Student: The target is gamma-glutamylcyclotransferase from Ditrysia: MKMYEPDTFLYYSYGANLLTSRIHMHNPTAEFLSIARLDNYRLDFITYSKFWGGPTGTLVPTANAHVWGAIWRLHINDMTSLDAQKLVEVKKYYIKYVKVLTPYMGTFLCRAYIQTVNPLPRSDNDVIPIENWPSRTYKKVIILGALEHGLPNYYIEYLKKLKHNGEEAYWRAACLLKRYSENEPCQCRVPGRIPRRPLKLDMNMLRNKKVEKINILKNNIYLQ

The starting nanobody, numbered sequentially along its chain, is: QVQLQESGGGLVQAGGSLRLSCAASGRTSRLGNMGWFRQAPGKEREFVAAVTRSGRFTYNADSVKGRFTISRDNAKNTVSLQMNSLKPEDTAVYYCAAMLPNYLRAGHFIYWGQGTQVTVSS

Here is the predicted structure of the unmutated complex.
Amino acid sequence: MKMYEPDTFLYYSYGANLLTSRIHMHNPTAEFLSIARLDNYRLDFITYSKFWGGPTGTLVPTANAHVWGAIWRLHINDMTSLDAQKLVEVKKYYIKYVKVLTPYMGTFLCRAYIQTVNPLPRSDNDVIPIENWPSRTYKKVIILGALEHGLPNYYIEYLKKLKHNGEEAYWRAACLLKRYSENEPCQCRVPGRIPRRPLKLDMNMLRNKKVEKINILKNNIYLQ
Amino acid sequence: QVQLQESGGGLVQAGGSLRLSCAASGRTSRLGNMGWFRQAPGKEREFVAAVTRSGRFTYNADSVKGRFTISRDNAKNTVSLQMNSLKPEDTAVYYCAAMLPNYLRAGHFIYWGQGTQVTVSS
């Protein structure tokens, strides 16, 4: 194996591409290297995705917080496909190289994707606003990927506590992801079923929502 | 469920070479990435090198870069570590380790061998 590998690159995933069956849908060369922690960022969600039925993941610079994810090694031929999946050309996401820490192999510099329109930093008492809640399907895919790779239990519990908007991904996408993630026949309805529409927020829902008082970012500090 | 056995350790003079081998047995289809770690007396175990499940990509610690080469033969279920230009500070017990595949909640090295002693004399 050559010391330099110019035909490959490292990618840090923290969202749906944590799940192997998902990343392999469009990036078949992806090989898992390790789980890794990204310090001084937090996981957040913004910018609606019709495919997912809700906002998708992003990274927000946040002192003393962290994110867990996976390092993938991909062939350079998949870089264009990955950038296209992230809609880089239309500037939904931009590319940033981040240093991530692995439990056993030290640090790596990895290609990561951050949304161009990003949430502002939040205080310790702030919660993700209801308009930024991911879909039920998107949250499930993130948790399945986290379980697949054995992300730390405290982080998986944090992911389970994230609120969601009650929507499912477009039925065809949910069916495909279930087949990949559970290795079982698709249980979706036949083609022609009316797709589930995104939940529209109203101001009465916002006024009636309780603010989550548990600051999950501070809990993460104690477990590191 | 998986057993790892190291071999090839021993005494060698500084500047010399050794080749370590790690044989995997049991349910070897459940192995993901594999690697070598080492532990010198009074020190913490440290990463030496790793190779992906496919065998195509390798990673070395900075302290051994350019001197050690990890390789993997999936047909023989073995991982090898070629150690060249050995130094006294390479003296340690060397451990073979393996991860589970991704679909089995792998993310850490779960399987460990018993270790093989490498001693480099000046």
């Amino acid at each position: 194996m050559k010391m330099y590998e110019p035909d490959t690159f490292l990618y840090y995933s923290y969202g749906a591409n944590l799940l192997t069956s998902r990343i392999h849908m469009h990036n078949p060369t992806a090989e898992f290297l390790s789980i890794a922690r990204l310090d001084n960022y937090r996981l957040d969600f913004i910018t609606y995705s019709k495919f997912w039925g809700g906002p998708t993941g992003t990274l927000v610079p946040t002192a003393n917080a962290h994110v867990w994810g996976a390092i993938w090694r991909l062939h350079i031929n998949d870089m264009t496909s990955l950038d296209a999946q992230k809609l880089v050309e239309v500037k939904k996401y931009y590319i940033k190289y981040v240093k991530v820490l692995t439990p056993y192999m030290g640090t790596f510099l990895c290609r990561a994707y951050i949304q161009t329109v990003n949430p502002l930093p939040r205080s310790d008492n702030d919660v993700i606003p209801i308009e930024n809640w991911p879909s039920r399907t998107y949250k499930k895919v993130i948790i399945l990927g986290a379980l697949e790779h054995g992300l730390p239990n405290y982080y998986i519990e944090y992911l389970k506590k994230l609120k969601h908007n009650g929507e499912e991904a477009y039925w065809r996408a949910a069916c495909l992801l279930k087949r990949y993630s559970e290795n079982e026949p698709c249980q979706c309805r036949v083609p022609g079923r009316i797709p589930r529409r995104p939940l529209k927020l109203d101001m009465n829902m916002l006024r009636n929502k309780k603010v989550e008082k548990i600051n999950i970012l501070k809990n993460n500090i104690y477990l590191q | 469920q998986v057993q790892l056995q190291e071999s090839g350790g021993g005494l060698v003079q500084a500047g010399g070479s050794l080749r370590l081998s790690c044989a995997a047995s049991g349910r070897t289809s459940r192995l993901g990435n594999m690697g070598w770690f080492r532990q010198a007396p009074g020190k913490e175990r440290e990463f030496v090198a790793a190779v992906t499940r496919s065998g195509r990509f390798t990673y070395n610690a900075d302290s051994v870069k350019g001197r050690f080469t990890i390789s993997r033969d999936n047909a023989k279920n073995t991982v090898s570590l070629q150690m060249n230009s050995l130094k006294p500070e390479d003296t340690a017990v060397y451990y073979c380790a393996a991860m589970l595949p991704n679909y089995l909640r792998a993310g850490h090295f779960i399987y460990w061998g018993q270790g093989t002693q490498v001693t480099v004399s000046s």

Tutor: All structures and binding outcomes here are computational predictions, and none has been measured.

Student: What does Phe109→Val do to the binder?

Tutor: Phe109, in CDR3, rests against target Tyr104. The mutant scores far below the starting design, our reference, and has no reliable placement on the target. Valine may be too short to replace the packing between two aromatic rings.

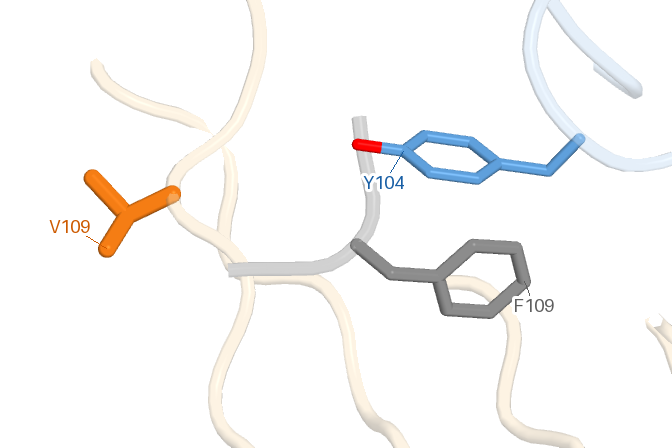
Phe109→Val near target Tyr104, with the old side chain gray, the new one orange and the target blue. Here and below, any dashes link polar atoms that lie close in one sampled model; some don't hold up in repeat predictions, and the text doesn't count them.

Student: What about Ala50→Arg + Phe57→Tyr + Leu104→Tyr?

Tutor: In CDR2, Ala50 touches target Met105, and Phe57 lies against target Glu5, Thr8, Glu31 and Arg73. In CDR3, Leu104 grazes target Glu148. This mutant greatly underperforms the reference in silico, leaving its position uncertain. Arginine might crowd the methionine, but the mutations' effects cannot be separated.

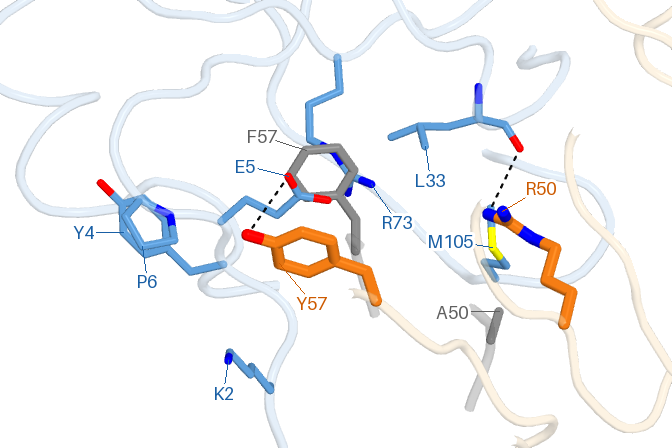
Phe57→Tyr + Ala50→Arg, with target residues including Glu5, Leu33, Arg73 and Met105.

Student: And Thr52→Asp + Gly55→Lys + Gly107→Lys?

Tutor: In CDR2, Thr52 hydrogen-bonds to target Glu31, while Gly55 has no consistent partner. Gly107 in CDR3 pairs backbones with target His149. Predicted binding is far weaker, and no convincing complex emerges. Aspartate could repel the glutamate, or lysine might not fit where the backbones meet.

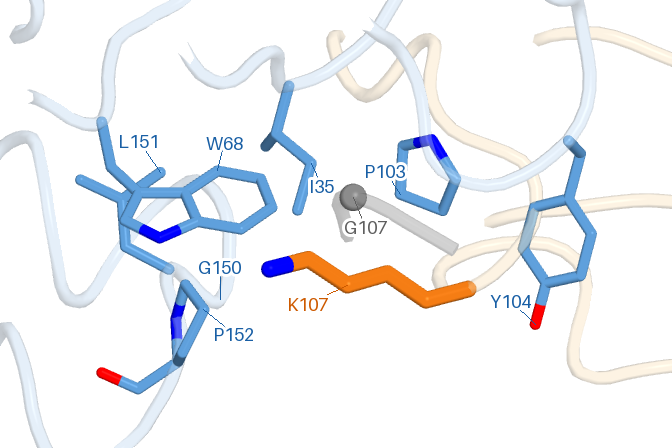
Gly107→Lys amid target residues including Ile35, Tyr104 and Gly150.

Student: How does Phe57→His + Asn102→Gln + His108→Phe fare?

Tutor: Phe57 covers the patch around target Glu31. In CDR3, Asn102 hydrogen-bonds to target Thr20 and touches target His149, while His108 bonds to the backbone of target Gly150. The mutant scores far below the reference and cannot be placed with confidence. Lost hydrogen bonds may contribute, though no single mutation can be blamed.

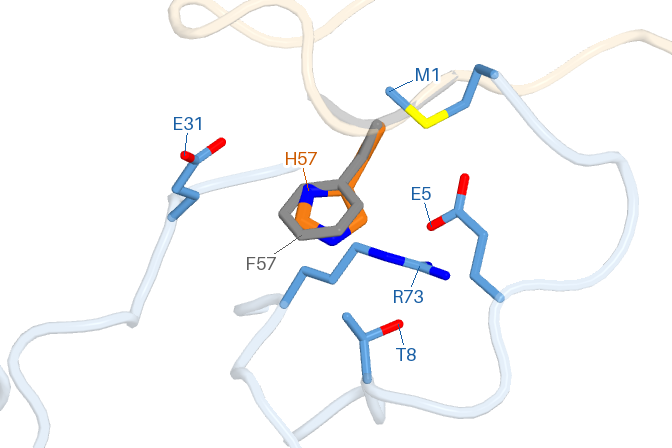
Phe57→His beside target Glu5, Thr8, Glu31 and Arg73.

Student: What happens with Leu100→Lys?

Tutor: Leu100 in CDR3 makes no lasting contact with the target. The mutant outperforms the starting design in silico and becomes the reference. The binder shifts position, but lysine finds no steady partner either, so its contacts do not explain the gain.

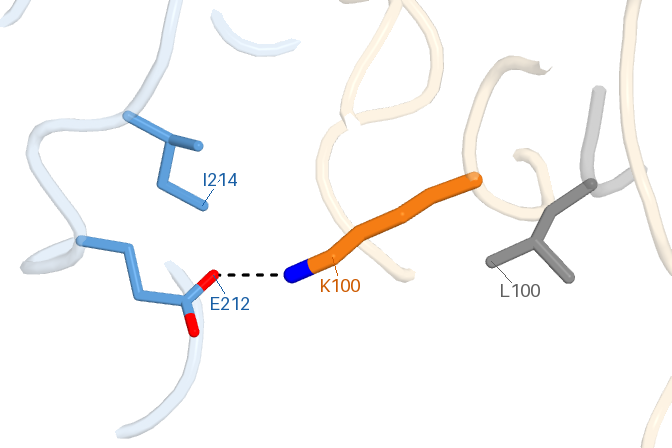
Leu100→Lys with target Glu212 and Ile214.

Student: And adding Asn102→Lys + Tyr103→Gly + Ile110→Val?

Tutor: Within CDR3, Asn102 now only brushes target Thr20 and Glu148, Tyr103 grazes that same glutamate, and Ile110 has no regular contact. This combination is predicted to bind more tightly and becomes the reference.

The binder shifts again. Lys102 lies against target Glu148 and hydrogen-bonds to target Asn183, Gly103 pairs backbones with target Glu148, and Val110 stays unengaged. Binder Ala106 and His108 give up their bonds to the target backbone and settle against target His149 and Tyr104, respectively. Glycine's flexibility and lysine's positive charge plausibly suit the glutamate, but neither is tested alone.

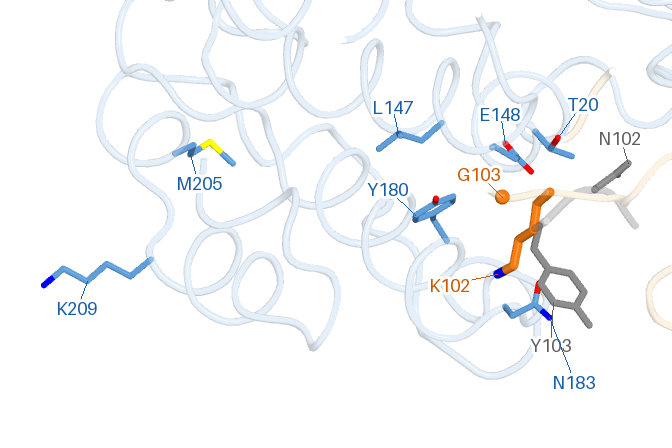
Asn102→Lys + Tyr103→Gly, with target residues including Thr20, Glu148 and Asn183.

Student: What does His108→Tyr change?

Tutor: His108 sits against target Ile35 and Tyr104, hydrogen-bonding to the latter. The mutant scores above the reference and replaces it. Tyr108 lacks that bond but spans target Ile35, Pro103 and Tyr104. Binder Phe47 gains packing with target Tyr104, Phe109 gains a backbone hydrogen bond to it, and binder Tyr59 meets target Met105. The larger ring probably fills this hydrophobic patch better, helping other residues settle.

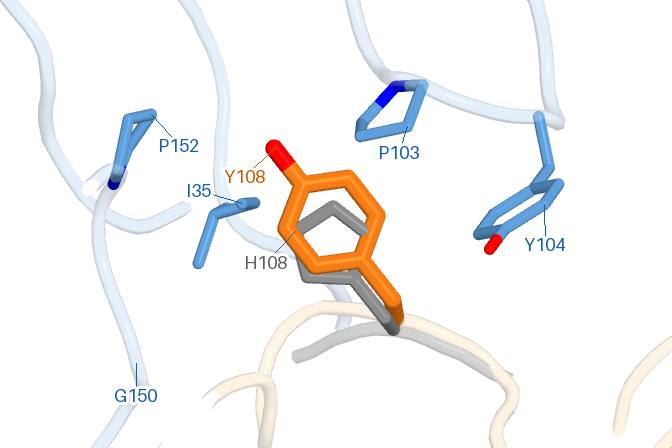
His108→Tyr beside target Ile35, Pro103 and Tyr104.

Student: How about Ala106→Glu?

Tutor: Ala106 in CDR3 leans on target His149. The mutant underperforms in silico, so alanine stays. Glu106 hydrogen-bonds to target His149 and pairs backbones with target Glu148, but brings two negative charges together. The binder moves, and its Lys102 and Gly103 lose their contacts with that target glutamate. Repulsion and these losses seem to outweigh the new bonds.

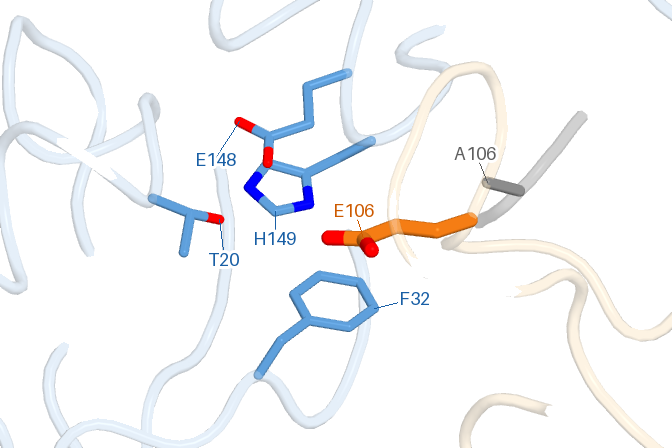
Ala106→Glu near target Glu148 and His149.

Student: What comes of Tyr108→Ser?

Tutor: Tyr108 covers target Ile35, Pro103 and Tyr104. With serine, the nanobody is predicted to bind much more weakly. Of those partners only Tyr104 remains, and binder Phe109 loses its backbone bond to it. A hydroxyl without the ring apparently cannot fill the space.

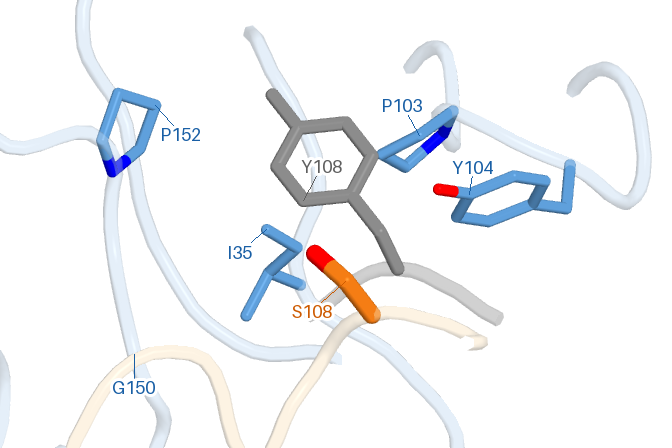
Tyr108→Ser with target Ile35, Pro103 and Tyr104.

Student: And Phe109→Leu?

Tutor: Phe109 holds target Tyr104 through both packing and a backbone hydrogen bond. The mutant scores far below the reference. Leucine makes no stable contact, the binder shifts, and several CDR3 contacts with target Glu148 and His149 disappear. Together with the valine result, this suggests that hydrophobicity alone is insufficient and the flat ring matters.

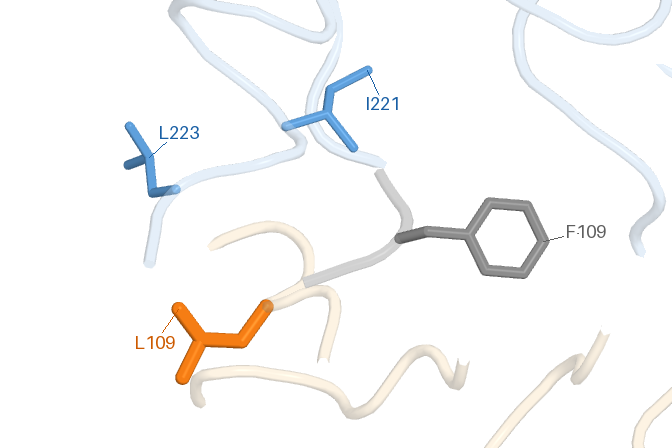
Phe109→Leu with target Ile221 and Leu223.

Student: What about Phe57→Tyr + Tyr59→Phe + Lys102→Arg?

Tutor: Phe57 contacts target Thr8, Glu31 and Arg73, its CDR2 neighbour Tyr59 contacts target Met105 and Phe108, and Lys102 contacts target Glu148. The mutant scores about level with the reference, which stays.

Tyr57 adds hydrogen bonds to the backbone of target Thr29 and His75, and Arg102 adds one to target Tyr180. Phe59 lies against target Leu33, Arg73 and Phe108, while binder Phe47 loses target Tyr104. These conservative mutations may each matter little, or their effects may cancel.

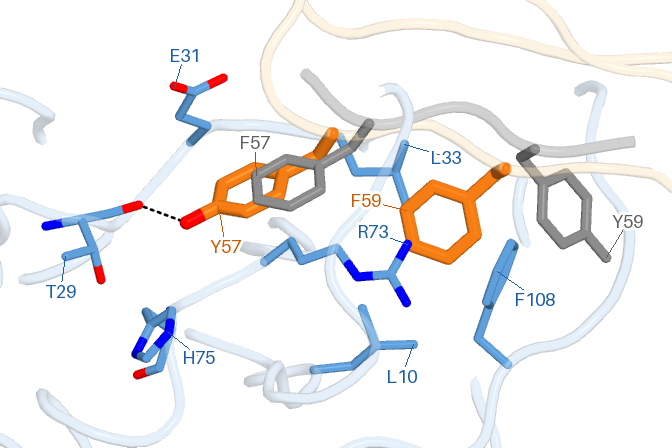
Phe57→Tyr + Tyr59→Phe among target residues including Thr29, Leu33, Arg73, His75 and Phe108.

Student: What does Phe57→Trp do?

Tutor: Phe57 again starts against target Thr8, Glu31 and Arg73. Predicted binding is essentially unchanged, so phenylalanine is kept. Tryptophan retains those partners and also reaches target Tyr4 and Glu5. There seems to be room for a larger ring, but little reward for it.

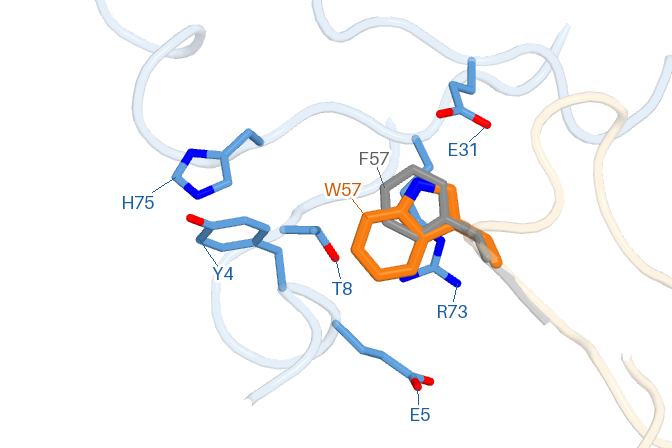
Phe57→Trp near target Tyr4, Glu5, Thr8, Glu31 and Arg73.

Student: And Tyr59→Asn?

Tutor: Tyr59 rests on target Met105 and Phe108. This mutant underperforms by a wide margin in silico. Asn59 bonds to the backbone of target Tyr104 and touches target Met105 and Gly106, but the binder is displaced, and its Ser54 and Arg56 lose their hydrogen bond and salt bridge to target Glu31. The ring likely helps hold CDR2 in register.

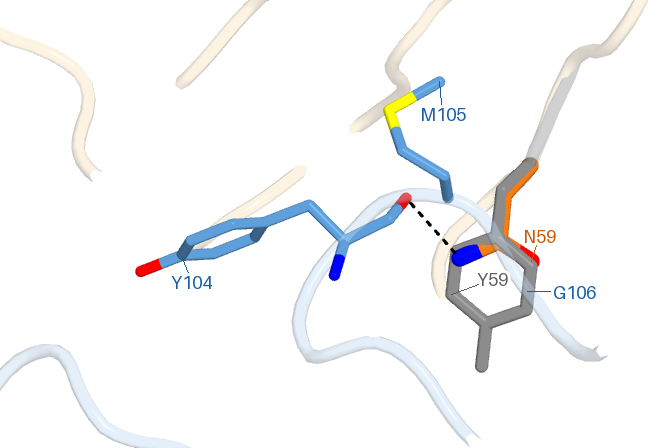
Tyr59→Asn beside target Tyr104, Met105 and Gly106.

Student: How does Gly103→Ile turn out?

Tutor: Gly103 shares a backbone hydrogen bond with target Glu148. The mutant is predicted to bind far more weakly. Isoleucine only skims that glutamate, and as the binder moves, its Tyr59 loses target Met105 and its Tyr108 loses target Pro103. A branched side chain may prevent the loop shape that glycine allows.

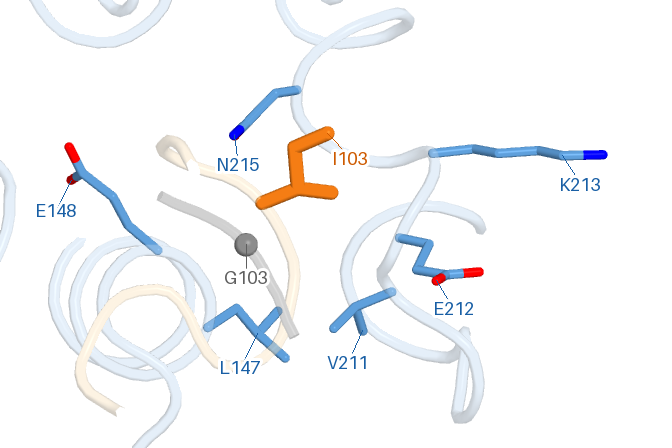
Gly103→Ile with target residues including Leu147 and Glu148.

Student: What about Tyr108→Gln?

Tutor: The tyrosine ring spans target Ile35, Pro103 and Tyr104. Glutamine scores far below it. The new side chain makes only glancing contact with target Ile35, Tyr104 and Gly150, and binder Lys102 and Gly103 lose their hold on target Glu148. A flexible polar chain appears to be a poor substitute for a broad ring.

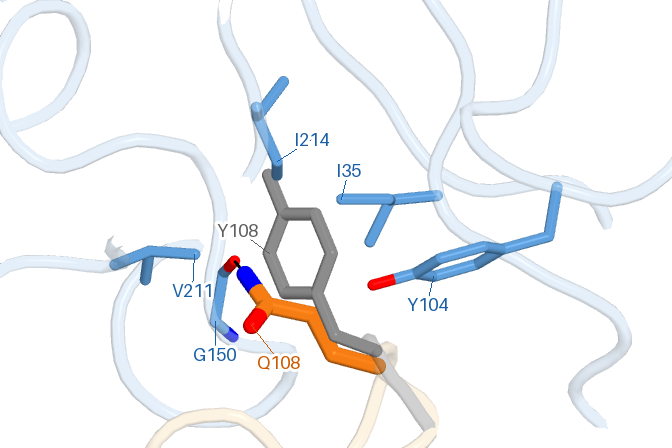
Tyr108→Gln near target Ile35, Tyr104 and Gly150.

Student: And Leu104→Glu?

Tutor: Binder Leu104 has no persistent target contact in the reference. The two designs perform about equally in silico, and leucine stays. Glutamate touches target Lys209, but despite the opposite charges, the contact seems to add little.

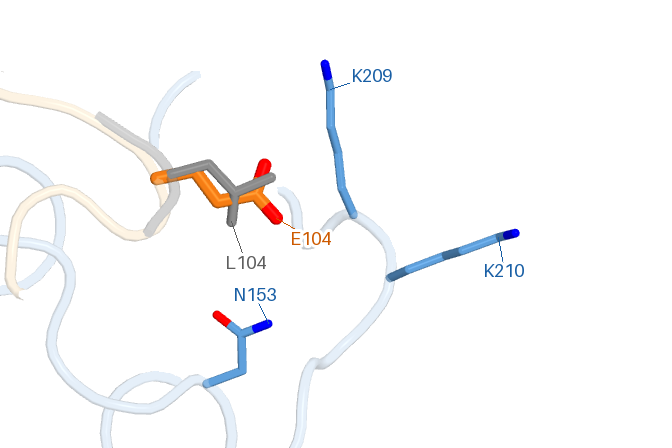
Leu104→Glu with target Asn153, Lys209 and Lys210.

Student: What happens with Ser54→Gly?

Tutor: Ser54 in CDR2 hydrogen-bonds to target Glu31. The mutant is predicted to bind more weakly, so serine is retained. Glycine hardly reaches the glutamate, and the missing hydroxyl is the likely cause.

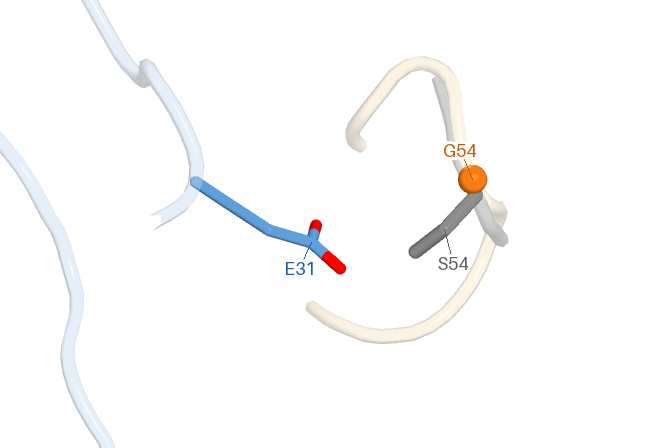
Ser54→Gly beside target Glu31.

Student: Which design is best overall?

Tutor: The one carrying Leu100→Lys + Asn102→Lys + Tyr103→Gly + His108→Tyr + Ile110→Val. It scores far above the start, with a confidently predicted interface: QVQLQESGGGLVQAGGSLRLSCAASGRTSRLGNMGWFRQAPGKEREFVAAVTRSGRFTYNADSVKGRFTISRDNAKNTVSLQMNSLKPEDTAVYYCAAMKPKGLRAGYFVYWGQGTQVTVSS

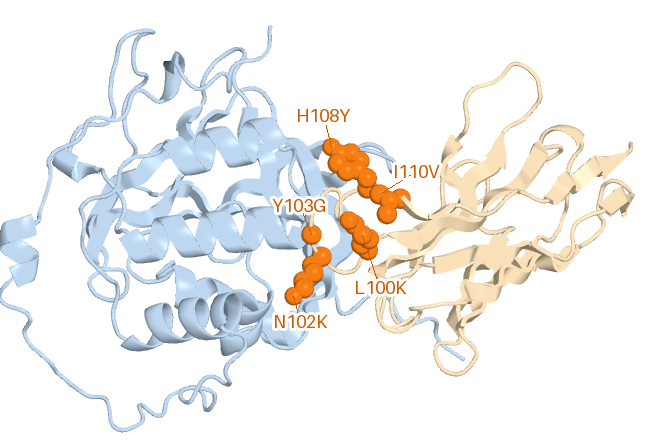
The whole final complex, with the target pale blue, the binder pale orange and the side chains that differ from the start as orange spheres.

Student: So what does this target want from a binder?

Tutor: The predictions favor aromatic rings around target Tyr104 and Met105: binder Tyr108, Phe109 and Tyr59, supported by framework Phe37 and Phe47. At target Glu31 they favor hydrogen-bond donors and positive charge, supplied by binder Thr52, Ser54 and Arg56. Beside these, position 57 accepts phenylalanine or tryptophan, while Asn33 in CDR1 bonds to the backbone of target Phe32 and Leu33.

Along target Glu148 and His149, the favored binder has small residues, Gly103, Ala106 and Gly107, with both glycines making backbone bonds and Lys102 alongside. Lys100 is favored too, for reasons its contacts leave unclear.

The predictions argue against replacing the rings at binder positions 59, 108 and 109 with nonaromatic side chains, putting isoleucine at 103, placing an acid at 106, or removing the hydroxyl at 54. New contacts do not by themselves improve predicted binding, especially when they displace existing ones.